# Fitting a helical minibinder to YdeE

The chosen site on YdeE, a putative transcriptional regulator from Thermoactinomycetaceae, posed a problem of mixed chemistry. Tryptophans, tyrosines and aliphatic side chains lay among polar and charged groups, so a two-helix, 63-residue binder had to cover nonpolar surface without stranding groups that needed water or a hydrogen-bond partner. All structures and effects described here came from a computed assessment of the predicted interface, and none was measured.

Target sequence: MEPKVTNKEEILVVGIATTTNNEKELSNTGEISKLWSRFYTEEIFHVIINQAAPTEVLGVYTQYTTGASGDYLMLIGQQVSNTNQTDDKLVQIKIPASKYLVFTSKQGPVAQVVPETWNMIWQWFEEHDSKRAFTGDFELYDERGKNPEQAIVDIYISIK

Starting binder: MTRRERRRRRRRRFMRRVRRRIREVRREARPYAGSDDPKAIAILWALLLSVAGAAASFANMMQ

Computed backbone of the complex, before any changes:
């Protein structure tokens, strides 16, 4: 797999969030899966206002405390034009302007293609000298993912 | 064994666990596939994305 390189400006994102770490996520009751469940069952896409891309959902990994080995913030939400909101349960973040490697999944069930794409990202960084920036990484669920059984998902990894 | 080889072995072991969980989740999701019902669609998304976090977590840990 050969990822694309792109630069993106600062991204304002609003959604629901939790602080977690890899030890928690190895448990059977990982916090990230609960957050995804909340996002859909509470219909957070109907709560967010000022959406810049209303049909796109972002799964964001940011605010890393000690790189990959510590706590980080996981946020599921949407890009907004400004962070003004009417619901106190929503969290706002800014993902800094950055250069990214963009890894595109195969088409298929999101449960399969997203984890396999992360596996390929691991393999990429094991085999290449690129340095992660840890400013914010995200999964982009756009119109190519309207059917979760036949989805294509892009994963953006910030690099120096 | 090198650090690189140890990381690859850990990654492979973890991915075997993830693939097993993917099969379980896809089986659980099957009744909701192809539905037009918004609640069934939401449940389908929630089930299918439940495994994505585990893979992302391990990718971060192995960096």
């Amino acid at each position: 797999m050969e990822p694309k390189v792109t630069n993106k400006e600062e991204i304002l994102v609003v959604g629901i969030a939790t602080t977690t770490n890899n030890e928690k996520e190895l448990s059977n009751t990982g916090e990230i899966s609960k957050l995804w469940s909340r996002f859909y069952t509470e219909e957070i896409f109907h709560v967010i206002i000022n959406q810049a891309a209303p049909t796109e959902v972002l799964g964001v990994y940011t605010q890393y405390t000690t790189g990959a080995s510590g706590d980080y913030l996981m946020l599921i939400g949407q890009q907004v034009s400004n962070t003004n909101q009417t619901d106190d349960k929503l969290v706002q973040i800014k993902i800094p302007a950055s250069k990214y490697l963009v890894f595109t999944s195969k088409q298929g069930p999101v449960a399969q293609v997203v984890p396999e794409t992360w596996n390929m990202i691991w393999q990429w960084f094991e085999e290449h000298d690129s340095k992660r920036a840890f400013t914010g990484d995200f999964e982009l669920y756009d119109e190519r993912g309207k059917n979760p059984e036949q989805a294509i998902v892009d994963i953006y990894i910030s690099i120096k | 064994m090198t650090r690189r080889e140890r990381r690859r072995r850990r990654r492979r072991r973890f991915m075997r666990r993830v693939r097993r969980r993917i099969r379980e989740v896809r089986r659980e999701a099957r009744p909701y596939a192809g539905s037009d019902d918004p609640k069934a669609i939401a449940i389908l998304w929630a089930l299918l994305l439940s495994v994505a976090g585990a893979a992302a977590s391990f990718a971060n840990m192995m960096q």

The binder's arginine-rich first helix lay along the target helix bearing P115, N119 and W122. Its second helix ran from target Y40 and P148 toward W118 and R132. Every substitution was made in the binder, and each variant was built on and compared with the best design so far.

## N60->H

N60->H left the ranking about where it was and was not kept. Near the end of the second helix, the asparagine had touched target Y64 and A68 and hydrogen-bonded to R132. Histidine bonded to target Y64 instead and lay against Y61 and W118, apparently an even exchange.

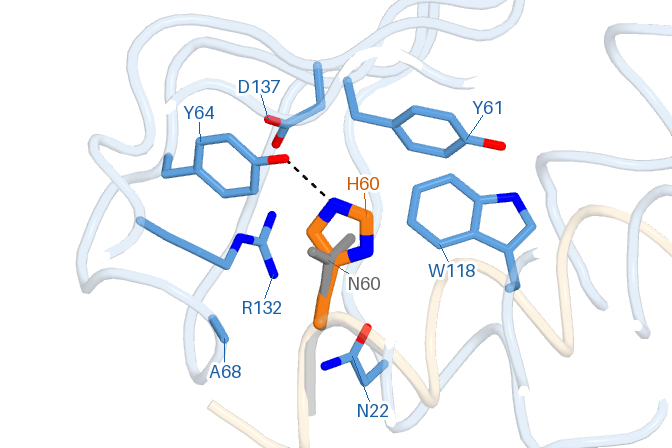
N60->H near target Y61, Y64, W118 and R132, with the old side chain gray, the new one orange and target residues blue. These views use one predicted model apiece and draw its polar contacts as dashes; the description keeps to bonds found in a majority of the models.

## M15->I

M15->I ranked lower. Methionine had reached from the first helix to target N119 and W122, whereas isoleucine only grazed N119. Binder R11 and R19 also lost their salt bridges. A side chain that branches near the backbone probably lacked the reach needed here.

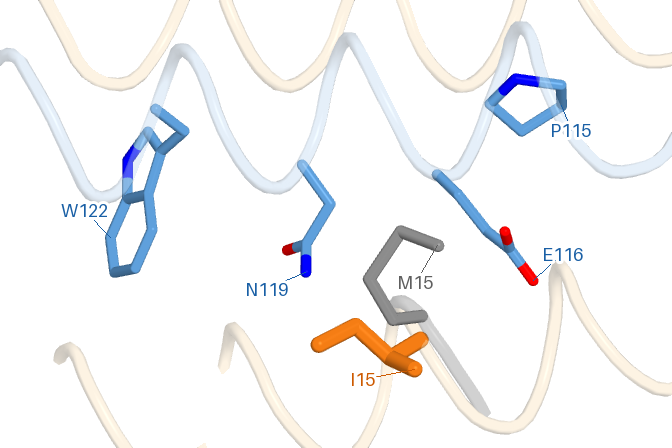
M15->I beside target P115, N119 and W122.

## A56->I

A56->I was computed to be unfavorable. Both side chains met target Y61 and W118, so the added bulk found no new partner, while binder A52 lost target V114 and R19 lost E116. Isoleucine may have propped the second helix away from the surface.

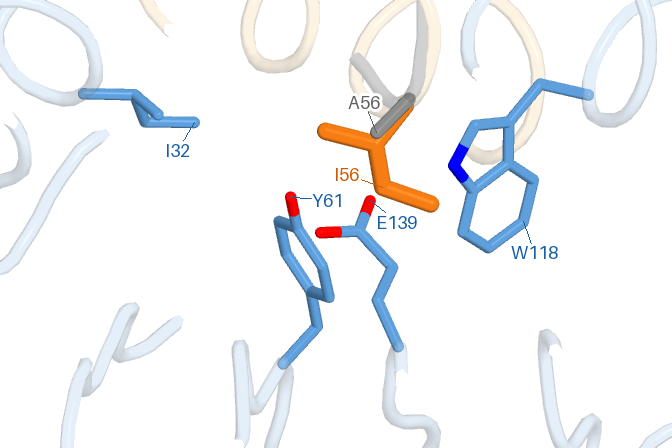
A56->I with target I32, Y61, W118 and E139.

## R11->L

R11->L scored below the starting design. The arginine had laid its chain against target W122 and Q123, hydrogen-bonded to N119 and paired with E126. Leucine retained only W122. Binder R7 took over the salt bridge, but the site seemed to prefer a long side chain with a polar tip at position 11.

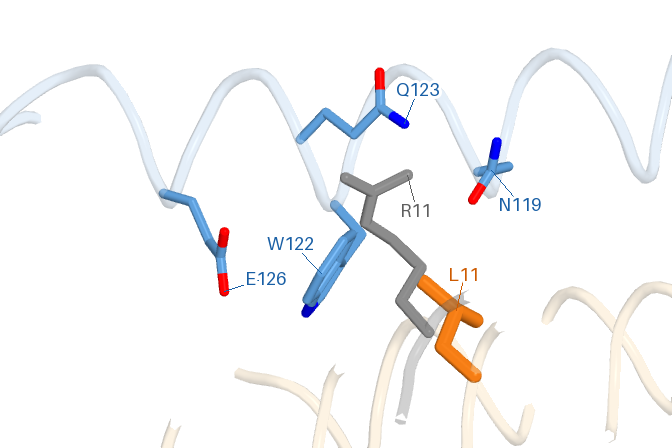
R11->L among target N119, W122, Q123 and E126.

## S50->N + F58->Y

Together, S50->N + F58->Y ranked lower. On the second helix, N50 made a hydrogen bond to target S33, which serine had scarcely reached. Y58 kept target W122 but lost the phenylalanine's contact with L26. This variant alone could not apportion the cost.

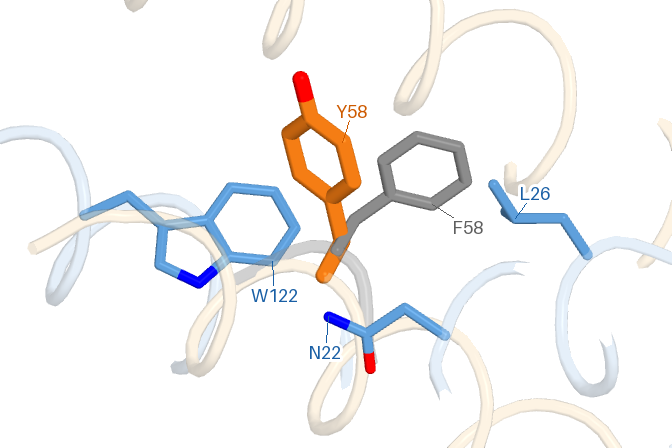
F58->Y near target N22, L26 and W122.

## A55->I

A55->I made little difference and was set aside. Isoleucine kept the alanine's partners, target P115 and W118, and added W122 and a backbone hydrogen bond to N22. Binder M15, V18 and S57 each lost a contact, however, so the gains may simply have been offset.

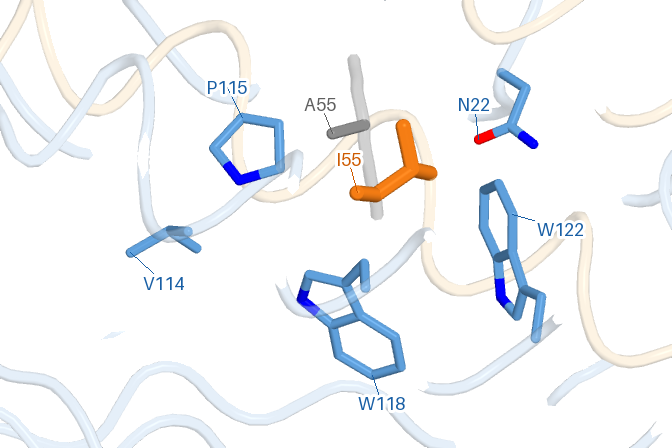
A55->I with target N22, P115, W118 and W122.

## A46->S + M62->E

With A46->S + M62->E, the design scored level with the start, and neither change was retained. Serine rested on target S37 as alanine had. At the binder's tail, methionine had had no steady partner and glutamate only brushed target A68, leaving the interface chemistry much the same.

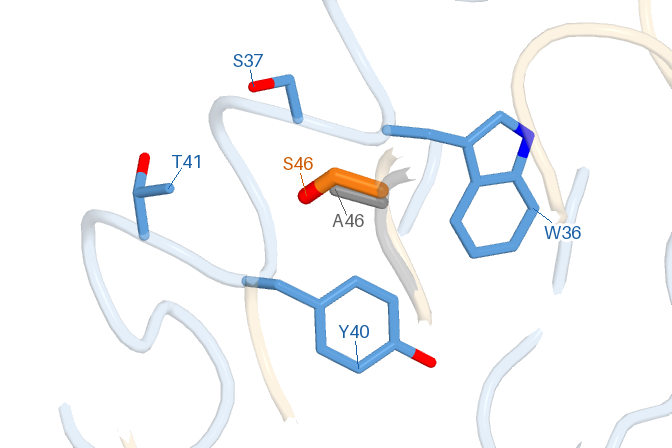
A46->S beside target W36, S37, Y40 and T41.

## F14->H + R17->M

F14->H + R17->M was computed to be unfavorable. Phenylalanine had spanned target L26 and W122 from the first helix, but the smaller, more polar histidine held only L26. Position 17 remained marginal. Binder M15 and A59 also left W122, suggesting that poorer coverage of this tryptophan contributed.

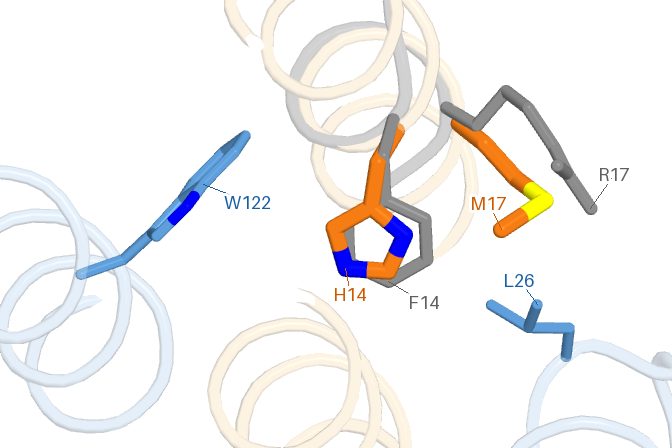
F14->H + R17->M near target L26 and W122.

## V51->T + F58->I

V51->T + F58->I ranked about the same and was not adopted. Threonine hydrogen-bonded to the backbone of target A111, which valine had only skimmed. I58 kept target L26 and gave up W122. Either the effects canceled or both were small.

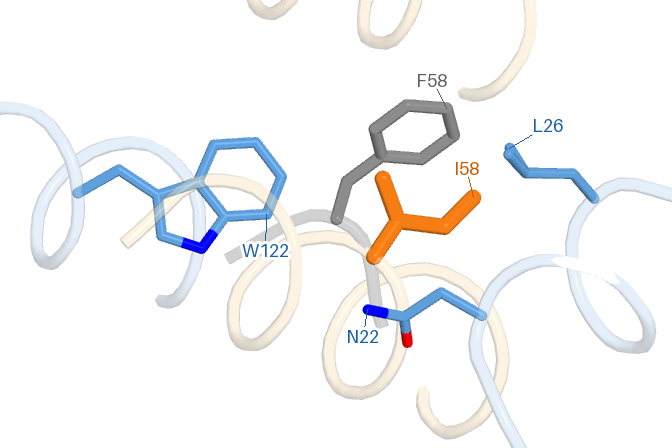
F58->I with target N22, L26 and W122.

## V51->F + A52->G

V51->F + A52->G scored far below the start. V51 had sat at the edge of target A111 and P115, and A52 against V114. The variant could not be placed with confidence, so its contacts offered no explanation. Crowding by the ring and helix loosening by glycine were both plausible.

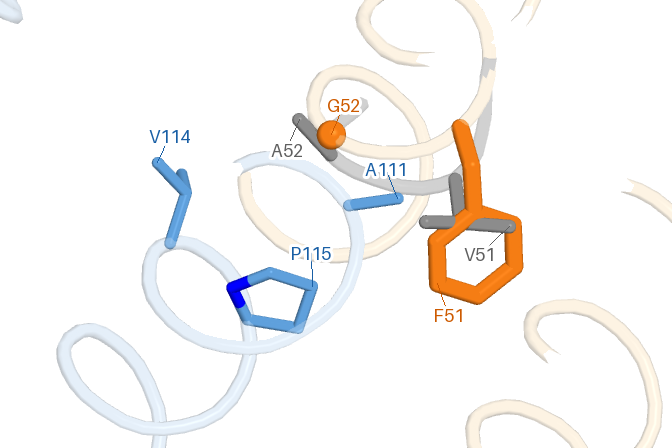
V51->F + A52->G near target A111, V114 and P115.

## F58->Y

On its own, F58->Y ranked lower. Tyrosine again held target W122 and lost L26, the reverse of isoleucine in the neutral pair. The comparison suggested that L26 was the more valuable partner and that a hydroxyl suited this spot poorly. This substitution could also have accounted for the earlier decline alongside S50->N.

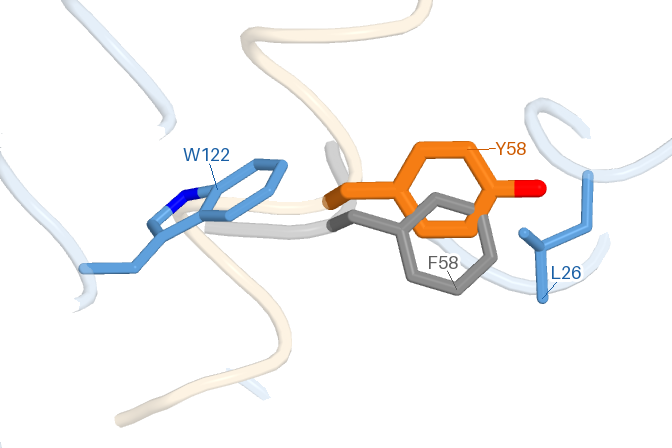
F58->Y beside target L26 and W122.

## A42->L + A59->L

A42->L + A59->L ranked higher and became the best design so far. At one end of the second helix, position 42 moved from target Y40 to E43 and F45. At the other, position 59 kept target W118 and traded W122 for R132. Longer nonpolar side chains may have anchored the helix ends better, although neither substitution was tested alone.

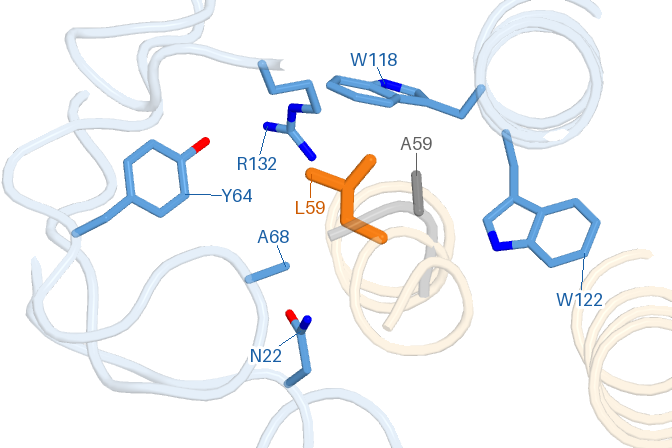
A59->L among target Y64, W118, W122 and R132.

## L49->Y + N60->D

L49->Y + N60->D was computed to be strongly unfavorable. Leucine had occupied a pocket formed by target W36, Y40, V110 and Y141, while N60 now rested on target N22. No reliable binding arrangement emerged for the variant. Tyrosine may have overfilled the pocket, but the aspartate's share was unknown.

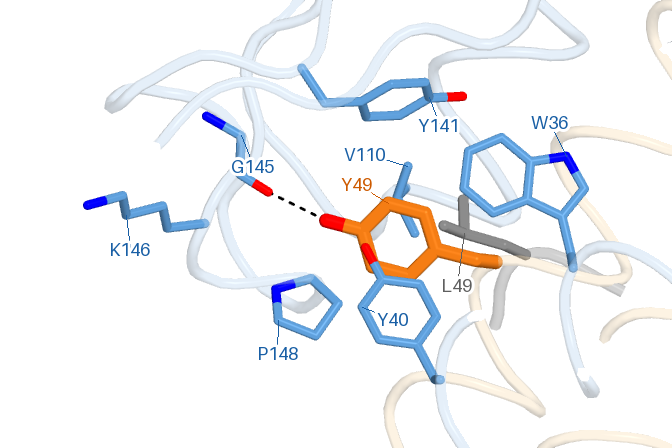
L49->Y with target W36, Y40, V110 and Y141.

## I22->V + A54->P

I22->V + A54->P scored far above the best design so far, and both were carried forward. Valine kept target A111 and Q112 but released P115. Proline met target I32 and S33, where alanine had made no lasting contact.

The binder also shifted, bringing its R8 onto target W122 and drawing its A56 off Y61. Proline lacks a backbone NH and usually disturbs a helix, so it may have helped reseat this one, but the shorter valine could also have allowed the move.

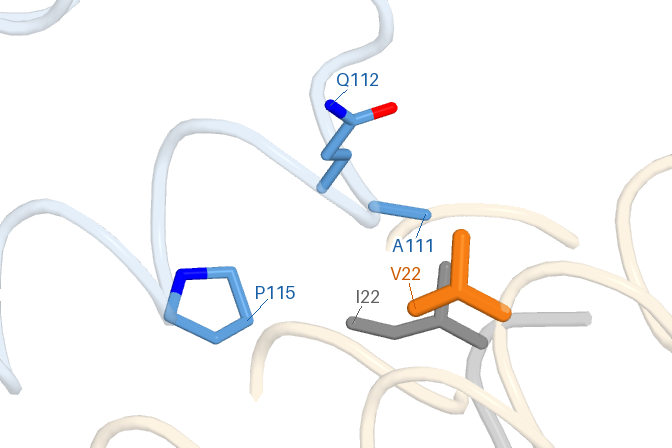
I22->V beside target A111, Q112 and P115.

## L48->F

L48->F ranked higher still and was kept. Leucine had contacted target V110, A111 and P148. Phenylalanine retained all three and extended to P109 and E149, while the backbone of binder G34 gained a hydrogen bond to E149. A flat ring probably covered this proline-flanked surface more completely.

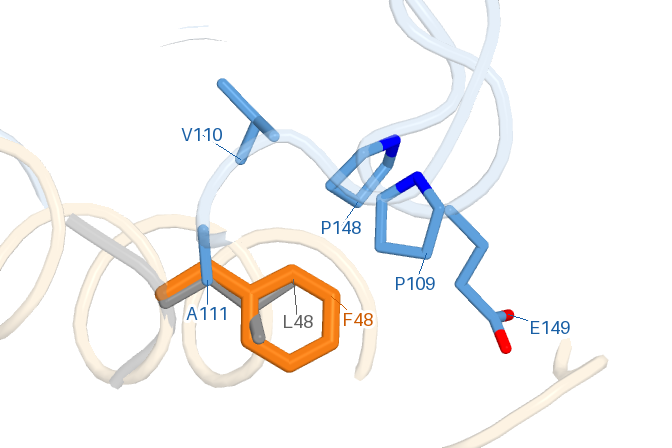
L48->F among target P109, V110, A111, P148 and E149.

## L49->E + N60->E

L49->E + N60->E scored far below the best design so far. E49 hydrogen-bonded to target Y141 but lost Y40 and V110 and came close to the like charge of E139. E60 formed a salt bridge with target R132 in place of the asparagine's hydrogen bonds to Y64 and R132. A carboxylate in the aromatic pocket was the likelier liability, though the pairing left that unproven.

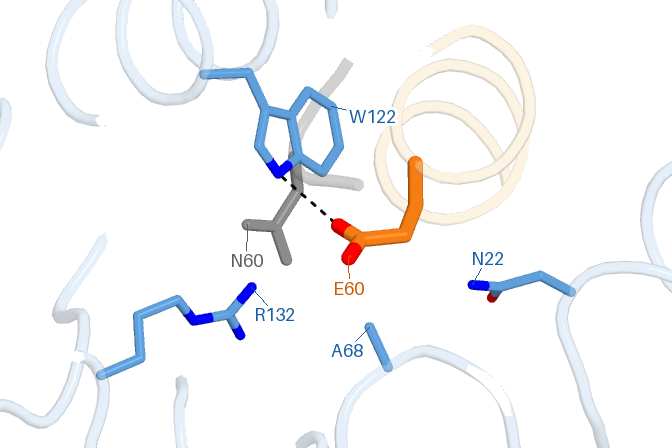
N60->E near target N22, A68, W122 and R132, with the old binder laid onto the new pose.

## M15->Q

M15->Q ranked far lower. Methionine had rested against target N119, but glutamine found no stable partner. Binder R11 lost its hydrogen bond to N119, and R8 left W122 and E126. Taken with isoleucine, this suggested that position 15 needed both an unbranched reach and a nonpolar end.

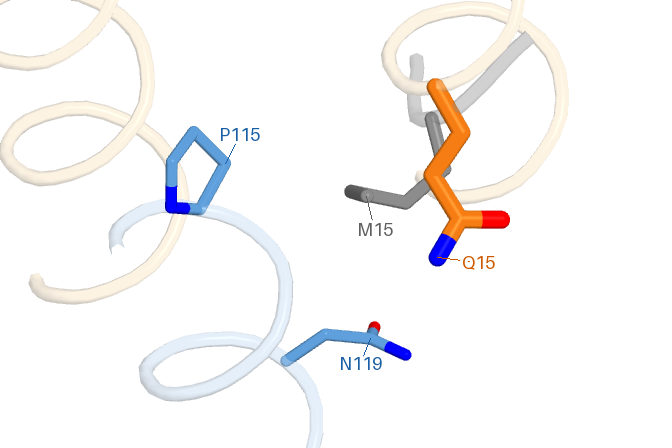
M15->Q with target P115 and N119.

## F48->L + A52->P

F48->L + A52->P was computed to be highly unfavorable. Returning to leucine surrendered target P109 and E149, and proline lost the alanine's contacts with A111, V114 and P115. The drop exceeded the earlier gain from phenylalanine, hinting that a second proline, close to binder P54, distorted the helix.

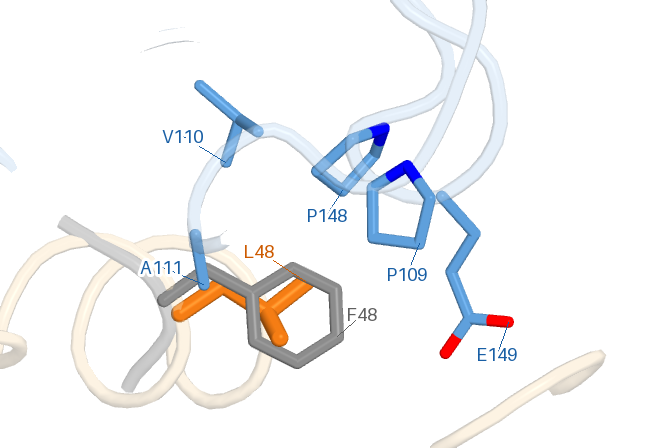
F48->L near target P109, V110, A111, P148 and E149.

## What the site favored

The best design overall carried I22->V + A42->L + L48->F + A54->P + A59->L. It ranked far above the start and had a confidently predicted interface.

Final binder: MTRRERRRRRRRRFMRRVRRRVREVRREARPYAGSDDPKAILILWALFLSVAGPAASFLNMMQ

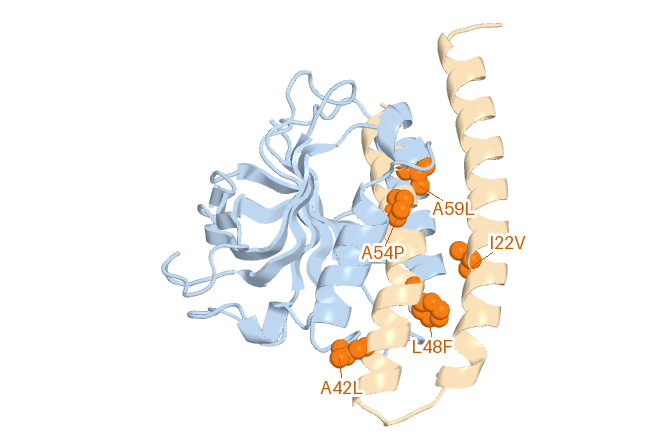
The final complex, with the target pale blue, the binder pale orange and side chains that differ from the start as orange spheres.

The predictions favored a nonpolar core on the binder's second helix: phenylalanine at 48 between target P109 and P148, leucine at 49 in the aromatic pocket, and small alanines at 52 and 56. Binder W45, never varied, lay across target Y40, Y141 and P148. Position 58 suited a nonpolar side chain touching target L26. Leucines at 42 and 59, and valine at 22 with proline at 54, were supported only as pairs.

On the first helix, the predictions favored methionine at 15 and arginine at 11, both against target N119, while binder R8 paired with target E126.

They disfavored isoleucine or glutamine at 15, leucine at 11, isoleucine at 56 and tyrosine at 58. The steepest declines among paired variants involved replacing binder A52 with glycine or proline, or replacing L49 with tyrosine or glutamate while making position 60 acidic. New hydrogen bonds or salt bridges did not by themselves ensure a gain in predicted binding.